# An antibody Fv against a Methylobacterium DUF6894 protein

The binder covered one face of a helix, two hydrophobic strand residues and a long, aspartate-rich loop on its target, a DUF6894 domain-containing protein from Methylobacterium. All structures and binding effects described here were computed, and none was measured.

Target sequence: MPRYFFDIQDGIDVRDDQGIELPDMIAVRAEAHRALAELVSHQSQRGGAVQIRADVRDGEGERVLTATLLIVSEFLDEGRDGPGGH

Starting Fv: VH: EVQLLESGGGLVQPGGSLRLSCAASGFDILLNTLSWVRQAPGKGLEWVSSIKVLFDATYYADSVKGRFTISRDNSKNTLYLQMNSLRAEDTAVYYCARLNFQKRSGELGEPVWGQGTTVTVSS VL: QAVLTQPASLSASPGASASLTCTLRSGINVGDYNIYWYQQKPGSPPQYLLRYKSDSDKQQGSGVPSRFSGSKDASANAGILLISGLQSEDEADYYCMIRLTDPYVFGGGTKLTVL

The predicted pose of the binder on its target:
Amino acid sequence: MPRYFFDIQDGIDVRDDQGIELPDMIAVRAEAHRALAELVSHQSQRGGAVQIRADVRDGEGERVLTATLLIVSEFLDEGRDGPGGH
Amino acid sequence: EVQLLESGGGLVQPGGSLRLSCAASGFDILLNTLSWVRQAPGKGLEWVSSIKVLFDATYYADSVKGRFTISRDNSKNTLYLQMNSLRAEDTAVYYCARLNFQKRSGELGEPVWGQGTTVTVSS
Amino acid sequence: QAVLTQPASLSASPGASASLTCTLRSGINVGDYNIYWYQQKPGSPPQYLLRYKSDSDKQQGSGVPSRFSGSKDASANAGILLISGLQSEDEADYYCMIRLTDPYVFGGGTKLTVL
Repeated sequence: MPRYFFDIQDGIDVRDDQGIELPDMIAVRAEAHRALAELVSHQSQRGGAVQIRADVRDGEGERVLTATLLIVSEFLDEGRDGPGGH
Repeated sequence: EVQLLESGGGLVQPGGSLRLSCAASGFDILLNTLSWVRQAPGKGLEWVSSIKVLFDATYYADSVKGRFTISRDNSKNTLYLQMNSLRAEDTAVYYCARLNFQKRSGELGEPVWGQGTTVTVSS
Repeated sequence: QAVLTQPASLSASPGASASLTCTLRSGINVGDYNIYWYQQKPGSPPQYLLRYKSDSDKQQGSGVPSRFSGSKDASANAGILLISGLQSEDEADYYCMIRLTDPYVFGGGTKLTVL
């Protein structure tokens, strides 16, 4: 079963020197998406823009997939002026 | 500073169970592979199990496969080893370790070992 | 057949050098692997010494004296830990380790005696 290496960029940059075995590229993409989702939910103290990237290498060192999760949020501050603030 | 602290060792009869814990501090276990390594009295080091945490990918030595389960709780930054069907030959000091870590730059982090917790399996 | 083989014991005099070997099983080429070295004194956990893959790809552990160094002997298919200028506190057990595709593997350890 082929082995794939998931390098993660999430505030700190981690190189995967162990990898995991996955049967095909459909499984690789699914695992990248799952990993990104777990990373974003784990670090709940994030600011209004979050970007996490997974770069996947195969056993020959070639990059075969890039996946990026981007979440942008901002608070809406319409109520600051009290009852007539429109 | 990176630290690992094991607990949960003790005396247990053959066929019994124990759960070991390893509390990590100074780093987030999620982006790491963590391992259990044991050492029987007067013997060498033996790798027992590893988990690549982000992927929940688990690995076991043949001597413990089917009896031991490695797991983690990311919210507590803690690694576990559930040991079932214990045998006399499982008697050892159990170490929690981060045996490798690599930054994207290629820089390798140093291996880190805990102080160990003692498991004694005896009638 | 053991994946990593270390001699059970080695003796050397203070001030001399000790060359500790870690021989890989036939079919596993030492050139392809990082060789990790650990020191262990009685009653203590292992302490990381160094890692060696090549002269351009190696790491000395924090606080580990430069008299500890790693190398490889390709003809013997072995990793080597060289300890020069031996001191009495170097008396300890020494383990090598590699990472295969699945598990980590430790050598059986060498007891170094400084006489």

Residues were numbered sequentially along each chain, not by an antibody scheme.

## The helix face and the interface edges

Introducing heavy-chain L54F and light-chain D102E into the starting design sharply decreased its predicted affinity. L54, in CDR-H2, had nestled among target I8, A35, E38 and L39, while D102 had paired with target R3. The mutant had no reliable pose, so crowding by the ring remained a guess.

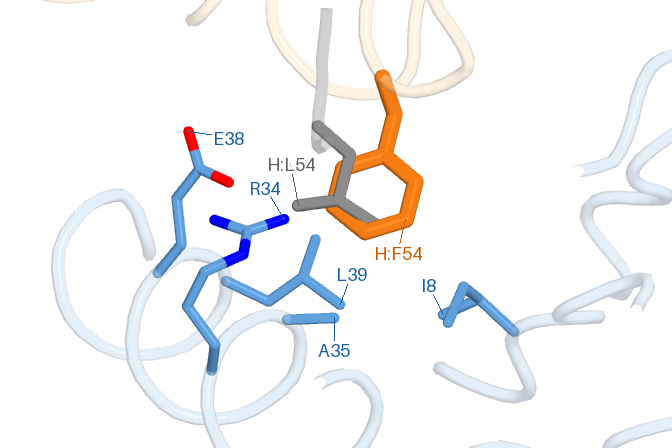
Heavy-chain L54F is shown near target I8, A35, E38 and L39, with the old side chain gray, the new one orange and target residues blue. The close-ups each come from a single predicted structure, whose polar contacts are dashed; the text follows the consensus of the predictions, so the two can differ.

The heavy-chain N100S and R104E changes seemed to hurt modelled binding badly. In CDR-H3, S100 lost the hydrogen bond to target D17, and E104 still touched target D13 but lost the salt bridge to target D55. A carboxylate probably suited that acidic patch poorly.

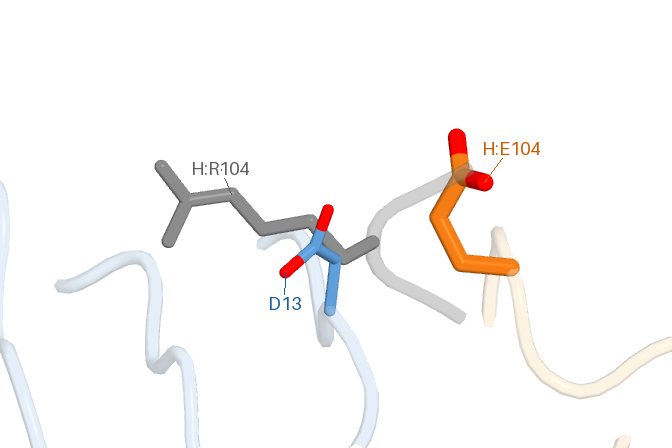
Heavy-chain R104E is shown beside target D13, with the old binder laid onto the new pose.

With heavy-chain L31Y, L54F and R104Y, predicted affinity sank far below the running best. L31, in CDR-H1, had packed against target I8, I12, V14 and L39, sharing a hydrophobic patch with heavy-chain L54. Two rings may have overfilled it, but no dependable complex emerged.

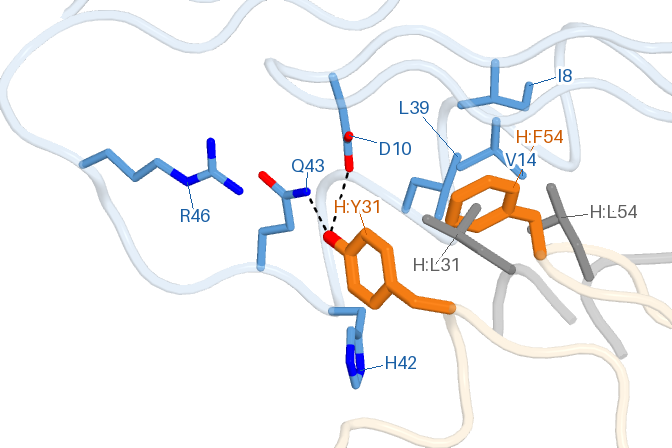
Heavy-chain L54F and L31Y are shown with target I8, V14, L39 and H42.

For heavy-chain L54M with F101Y, computed binding got much worse. Methionine replaced the branched leucine against the helix, and tyrosine added a hydroxyl to a ring that had rested on target V14. The mutant could not be placed reliably, leaving the cause open.

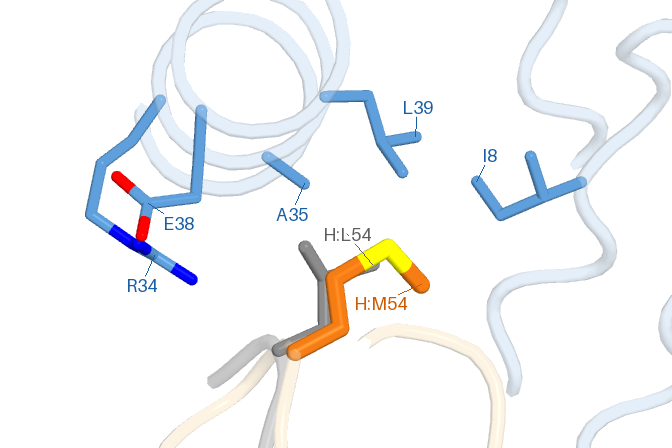
Heavy-chain L54M is shown among target I8, R34, A35, E38 and L39.

## Around the acidic loop

With heavy-chain T33N and light-chain R99K and T101Y present, the binder's hold was predicted to loosen greatly. T33 had hydrogen-bonded to target Q18, R99 had held both the side chain and backbone of target D17, and T101 had touched target R3. Lysine may not have reproduced arginine's double grip, though the new pose was uncertain.

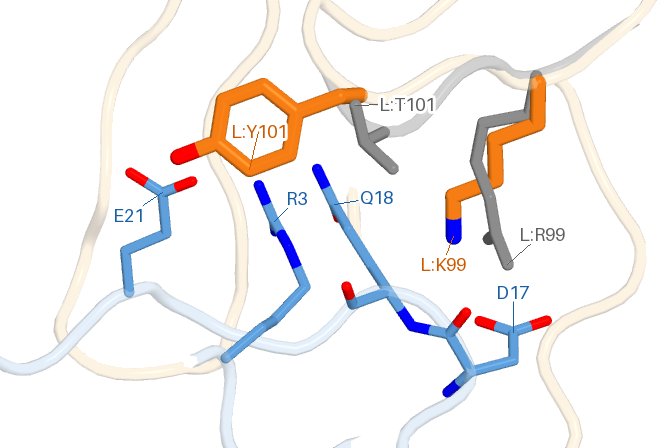
Light-chain R99K and T101Y are shown near target R3, D17, Q18 and E21, with the mutant laid onto the earlier pose.

The mutant carrying heavy-chain L31P and F55W and light-chain R99Y showed far poorer predicted binding. F55 had fitted between target F6, I20, E31 and A35. Tryptophan's bulk, proline's backbone constraint and the lost arginine charge were all plausible costs, with no trustworthy structure to separate them.

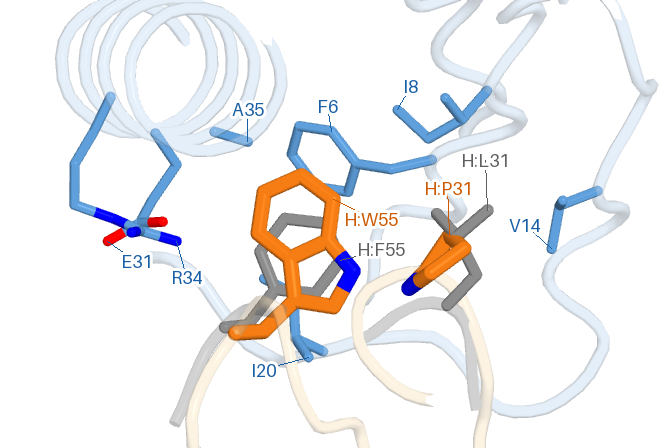
Heavy-chain F55W and L31P are shown with target F6, I8, V14, I20 and A35.

Introducing heavy-chain K52R and F101H greatly decreased computed affinity. K52 had formed a salt bridge with target D16 while lying across target G19 and I20. Arginine kept the charge, so its shape or the more polar histidine may have mattered, but the binding geometry was unresolved.

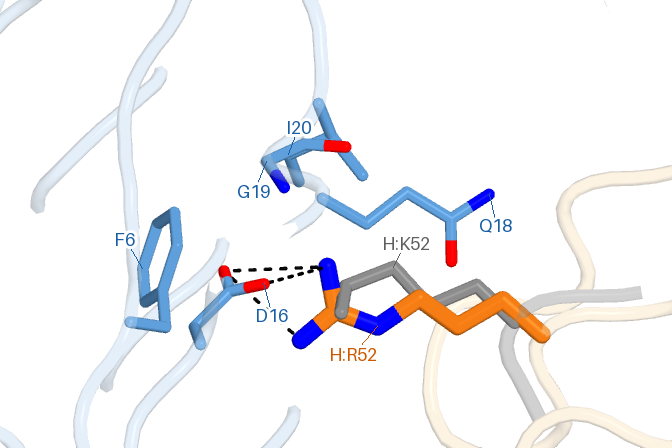
Heavy-chain K52R is shown beside target D16, Q18, G19 and I20.

The heavy-chain Q102N and light-chain R99Y changes seemed to hurt predicted binding severely. N102 hydrogen-bonded to the backbone of target D13 and R15, replacing a backbone-to-backbone bond with the latter. Y99 reached the backbone of target Q18 but gave up the salt bridge to target D17, and heavy-chain K103 came close to the like-charged target R15. The new bonds apparently did not compensate.

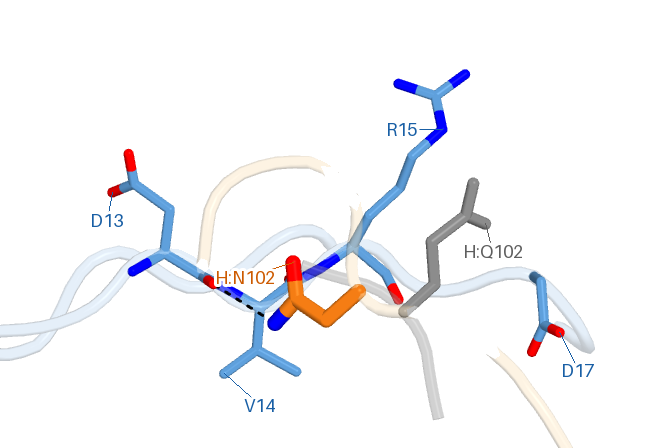
Heavy-chain Q102N is shown with target D13, V14, R15 and D17.

## The histidine on the helix

With heavy-chain D28E and F55L, expected affinity fell far below the running best. D28 had hydrogen-bonded to target H42. Lengthening it may have spoiled that bond, and leucine may have underfilled the phenylalanine site, but the model gave no firm placement.

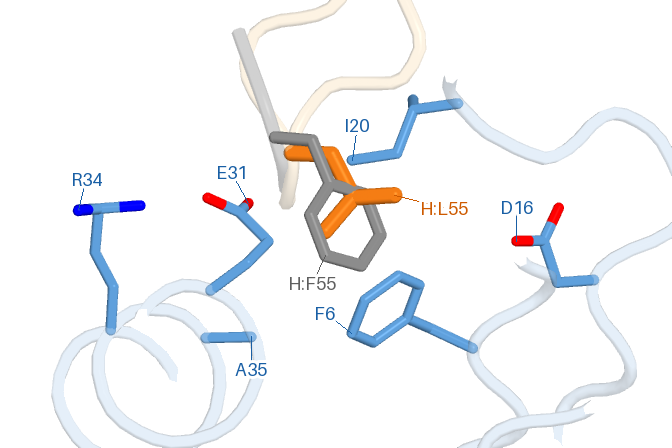
Heavy-chain F55L is shown among target F6, I20, E31 and A35.

When it came to heavy-chain D28E with R104Y, modelled binding got much worse. E28 only grazed target H42, and Y104 lay against target D13 and R15 without arginine's salt bridge. Hydrogen bonds from heavy-chain N100 and Q102 to the target loop also vanished, suggesting a wider disturbance.

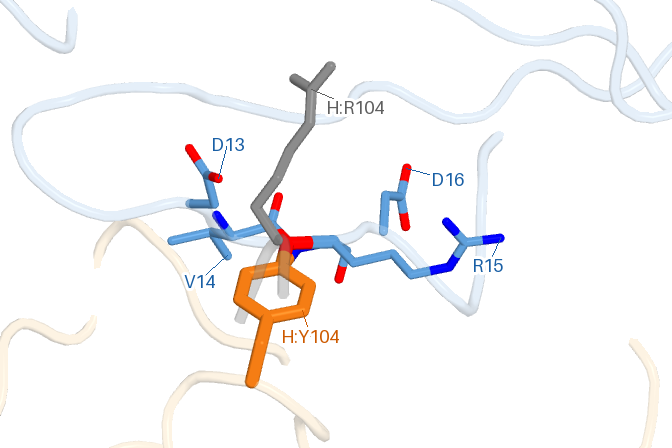
Heavy-chain R104Y is shown beside target D13, V14, R15 and D16, with the old binder laid onto the new pose.

## CDR-H2 and CDR-H3 along the loop

Provided heavy-chain K52Y and S105D were present, the binder's hold was predicted to tighten. Y52 traded the salt bridge with target D16 for a hydrogen bond and packed on target D16 and Q18 as well as G19 and I20. Position 105 had no stable contact before or after, and heavy-chain T33 and N100 lost their hydrogen bonds. The contacts did not establish which change helped, and both entered the running best.

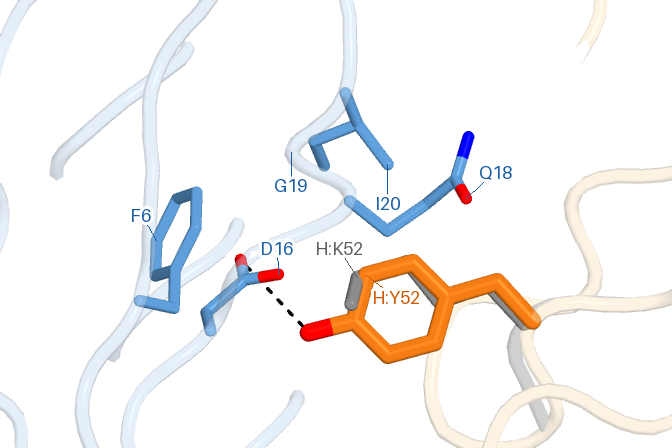
Heavy-chain K52Y is shown with target D16, Q18, G19 and I20.

The heavy-chain Y52K and K103I mutant showed poorer computed binding. K52 recovered its salt bridge to target D16, and I103 packed on target V14, where lysine had only skimmed the loop. Other contacts returned too, so the structure did not explain the decline. Neither change was kept.

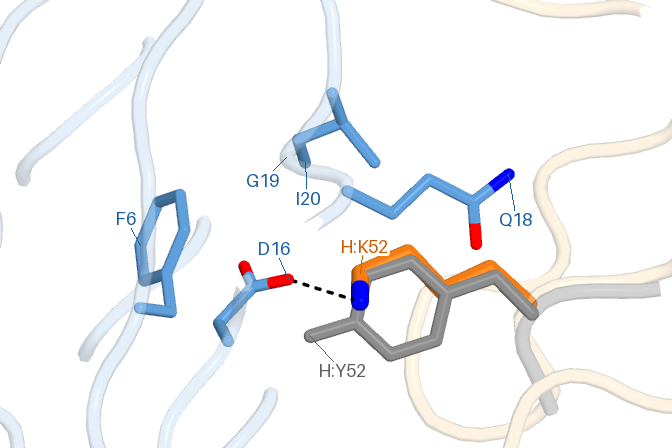
Heavy-chain Y52K is shown beside target F6, D16, Q18 and I20.

## CDR-H1 and its neighbouring loops

Introducing heavy-chain L30I, N32D and K103E increased predicted affinity. I30 kept leucine's contacts with target E38, L39 and H42, and position 32 still made no steady contact. E103 gained a salt bridge and a backbone hydrogen bond with target R15, while heavy-chain L31 regained target I8 and V14. Light-chain R99 lost its salt bridge. The new charge pairing was a plausible but unisolated cause, and all three changes were carried forward.

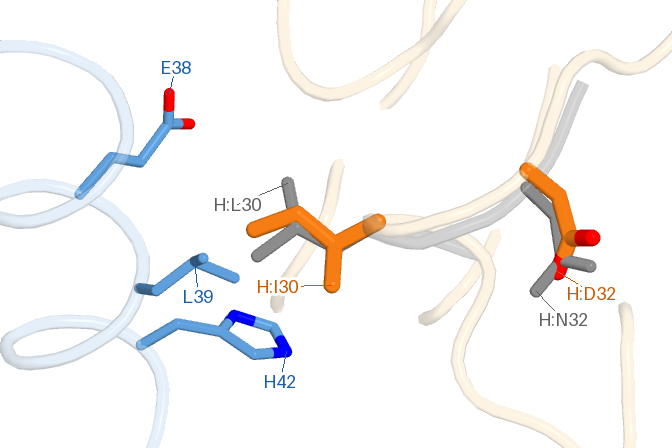
Heavy-chain L30I and N32D are shown with target E38, L39 and H42.

The heavy-chain L31N and T33N changes seemed to hurt greatly in the prediction. L31 had covered target I8 and V14, whereas T33 had only brushed target Q18. No convincing pose was found, but a polar amide probably matched the hydrophobic patch poorly.

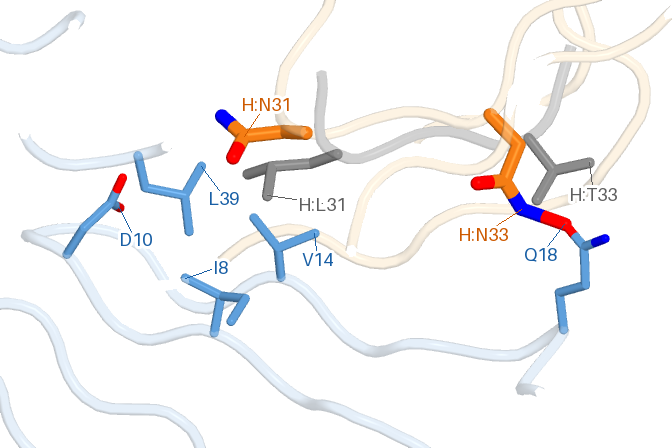
Heavy-chain L31N and T33N are shown near target I8, V14, Q18 and L39.

The heavy-chain D28S and L54Y mutant's computed affinity sank far below the running best. Serine removed the carboxylate facing target H42, and tyrosine put a ring where leucine had met target I8, A35 and L39. Either could have accounted for the poorly defined complex.

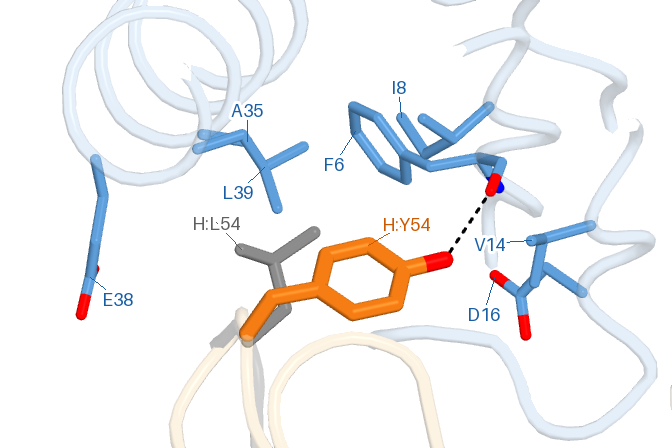
Heavy-chain L54Y is shown among target F6, I8, A35 and L39.

As for heavy-chain T33I, L54K and N100L, predicted binding got far worse. T33 and N100 had by then made little or no contact, so suspicion fell on placing a charge in the hydrophobic site of L54. There was no reliable pose to check this against.

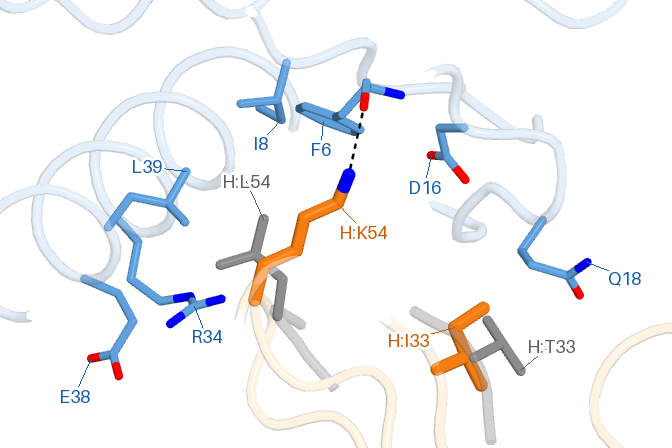
Heavy-chain L54K and T33I are shown with target I8, Q18, E38 and L39.

With heavy-chain Y52K and R104K present, the modelled hold tightened. K52 restored the salt bridge to target D16 and kept the packing on target Q18, G19 and I20. K104 touched only target V14, as arginine had in the running best. Heavy-chain T33 regained its bond to target Q18, while heavy-chain L54 and D105 picked up target E38 and I12, respectively. Both changes were kept. Since Y52K had earlier accompanied a decline, its partner change or the surrounding sequence probably mattered.

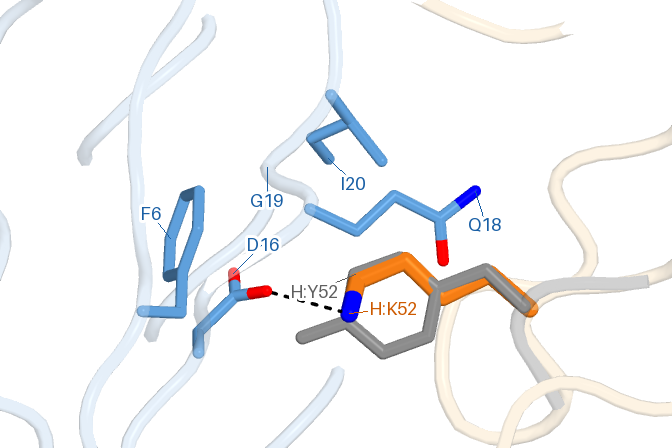
Heavy-chain Y52K is shown against target D16, Q18, G19 and I20.

## The whole interface

That mutant was the overall best, with far better predicted binding than the start and a confidently modelled interface. Its net changes were heavy-chain L30I, N32D, K103E, R104K and S105D.

Final Fv: VH: EVQLLESGGGLVQPGGSLRLSCAASGFDIILDTLSWVRQAPGKGLEWVSSIKVLFDATYYADSVKGRFTISRDNSKNTLYLQMNSLRAEDTAVYYCARLNFQEKDGELGEPVWGQGTTVTVSS VL: QAVLTQPASLSASPGASASLTCTLRSGINVGDYNIYWYQQKPGSPPQYLLRYKSDSDKQQGSGVPSRFSGSKDASANAGILLISGLQSEDEADYYCMIRLTDPYVFGGGTKLTVL

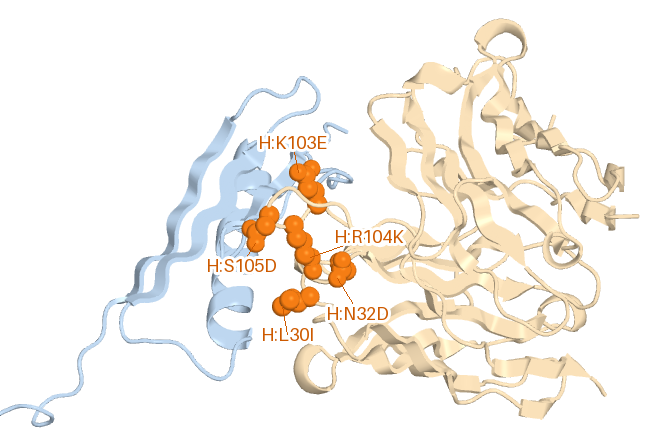
The final complex is shown with the target pale blue, the binder pale orange and side chains differing from the start as orange spheres.

The predictions favored a hydrophobic centre, with heavy-chain L31, L54 and F55 over the target's strand residues and helix, and leucine or isoleucine at heavy-chain position 30. Polar residues surrounded it: heavy-chain D28 met target H42, heavy-chain T33 met target Q18, and heavy-chain framework R72 and N74 met target E38. Light-chain R99 and D102 engaged target D17 and R3, respectively. Heavy-chain position 52 accepted lysine or tyrosine, each able to bond to target D16 while lying along the loop.

CDR-H3 was favored with backbone hydrogen bonds to that loop, from heavy-chain E103 to target R15 and from heavy-chain D105 to target D13, with a positive residue between them. The E103 salt bridge did not persist in the final model, so backbone pairing may have mattered more than that charge pair.

The predictions disfavored mutants that replaced heavy-chain L31, L54, F55 or D28 or light-chain R99, even conservatively, or that removed the positive charge at heavy-chain position 104. Every such change came with others, so these cautions applied to combinations and were not established for any single residue.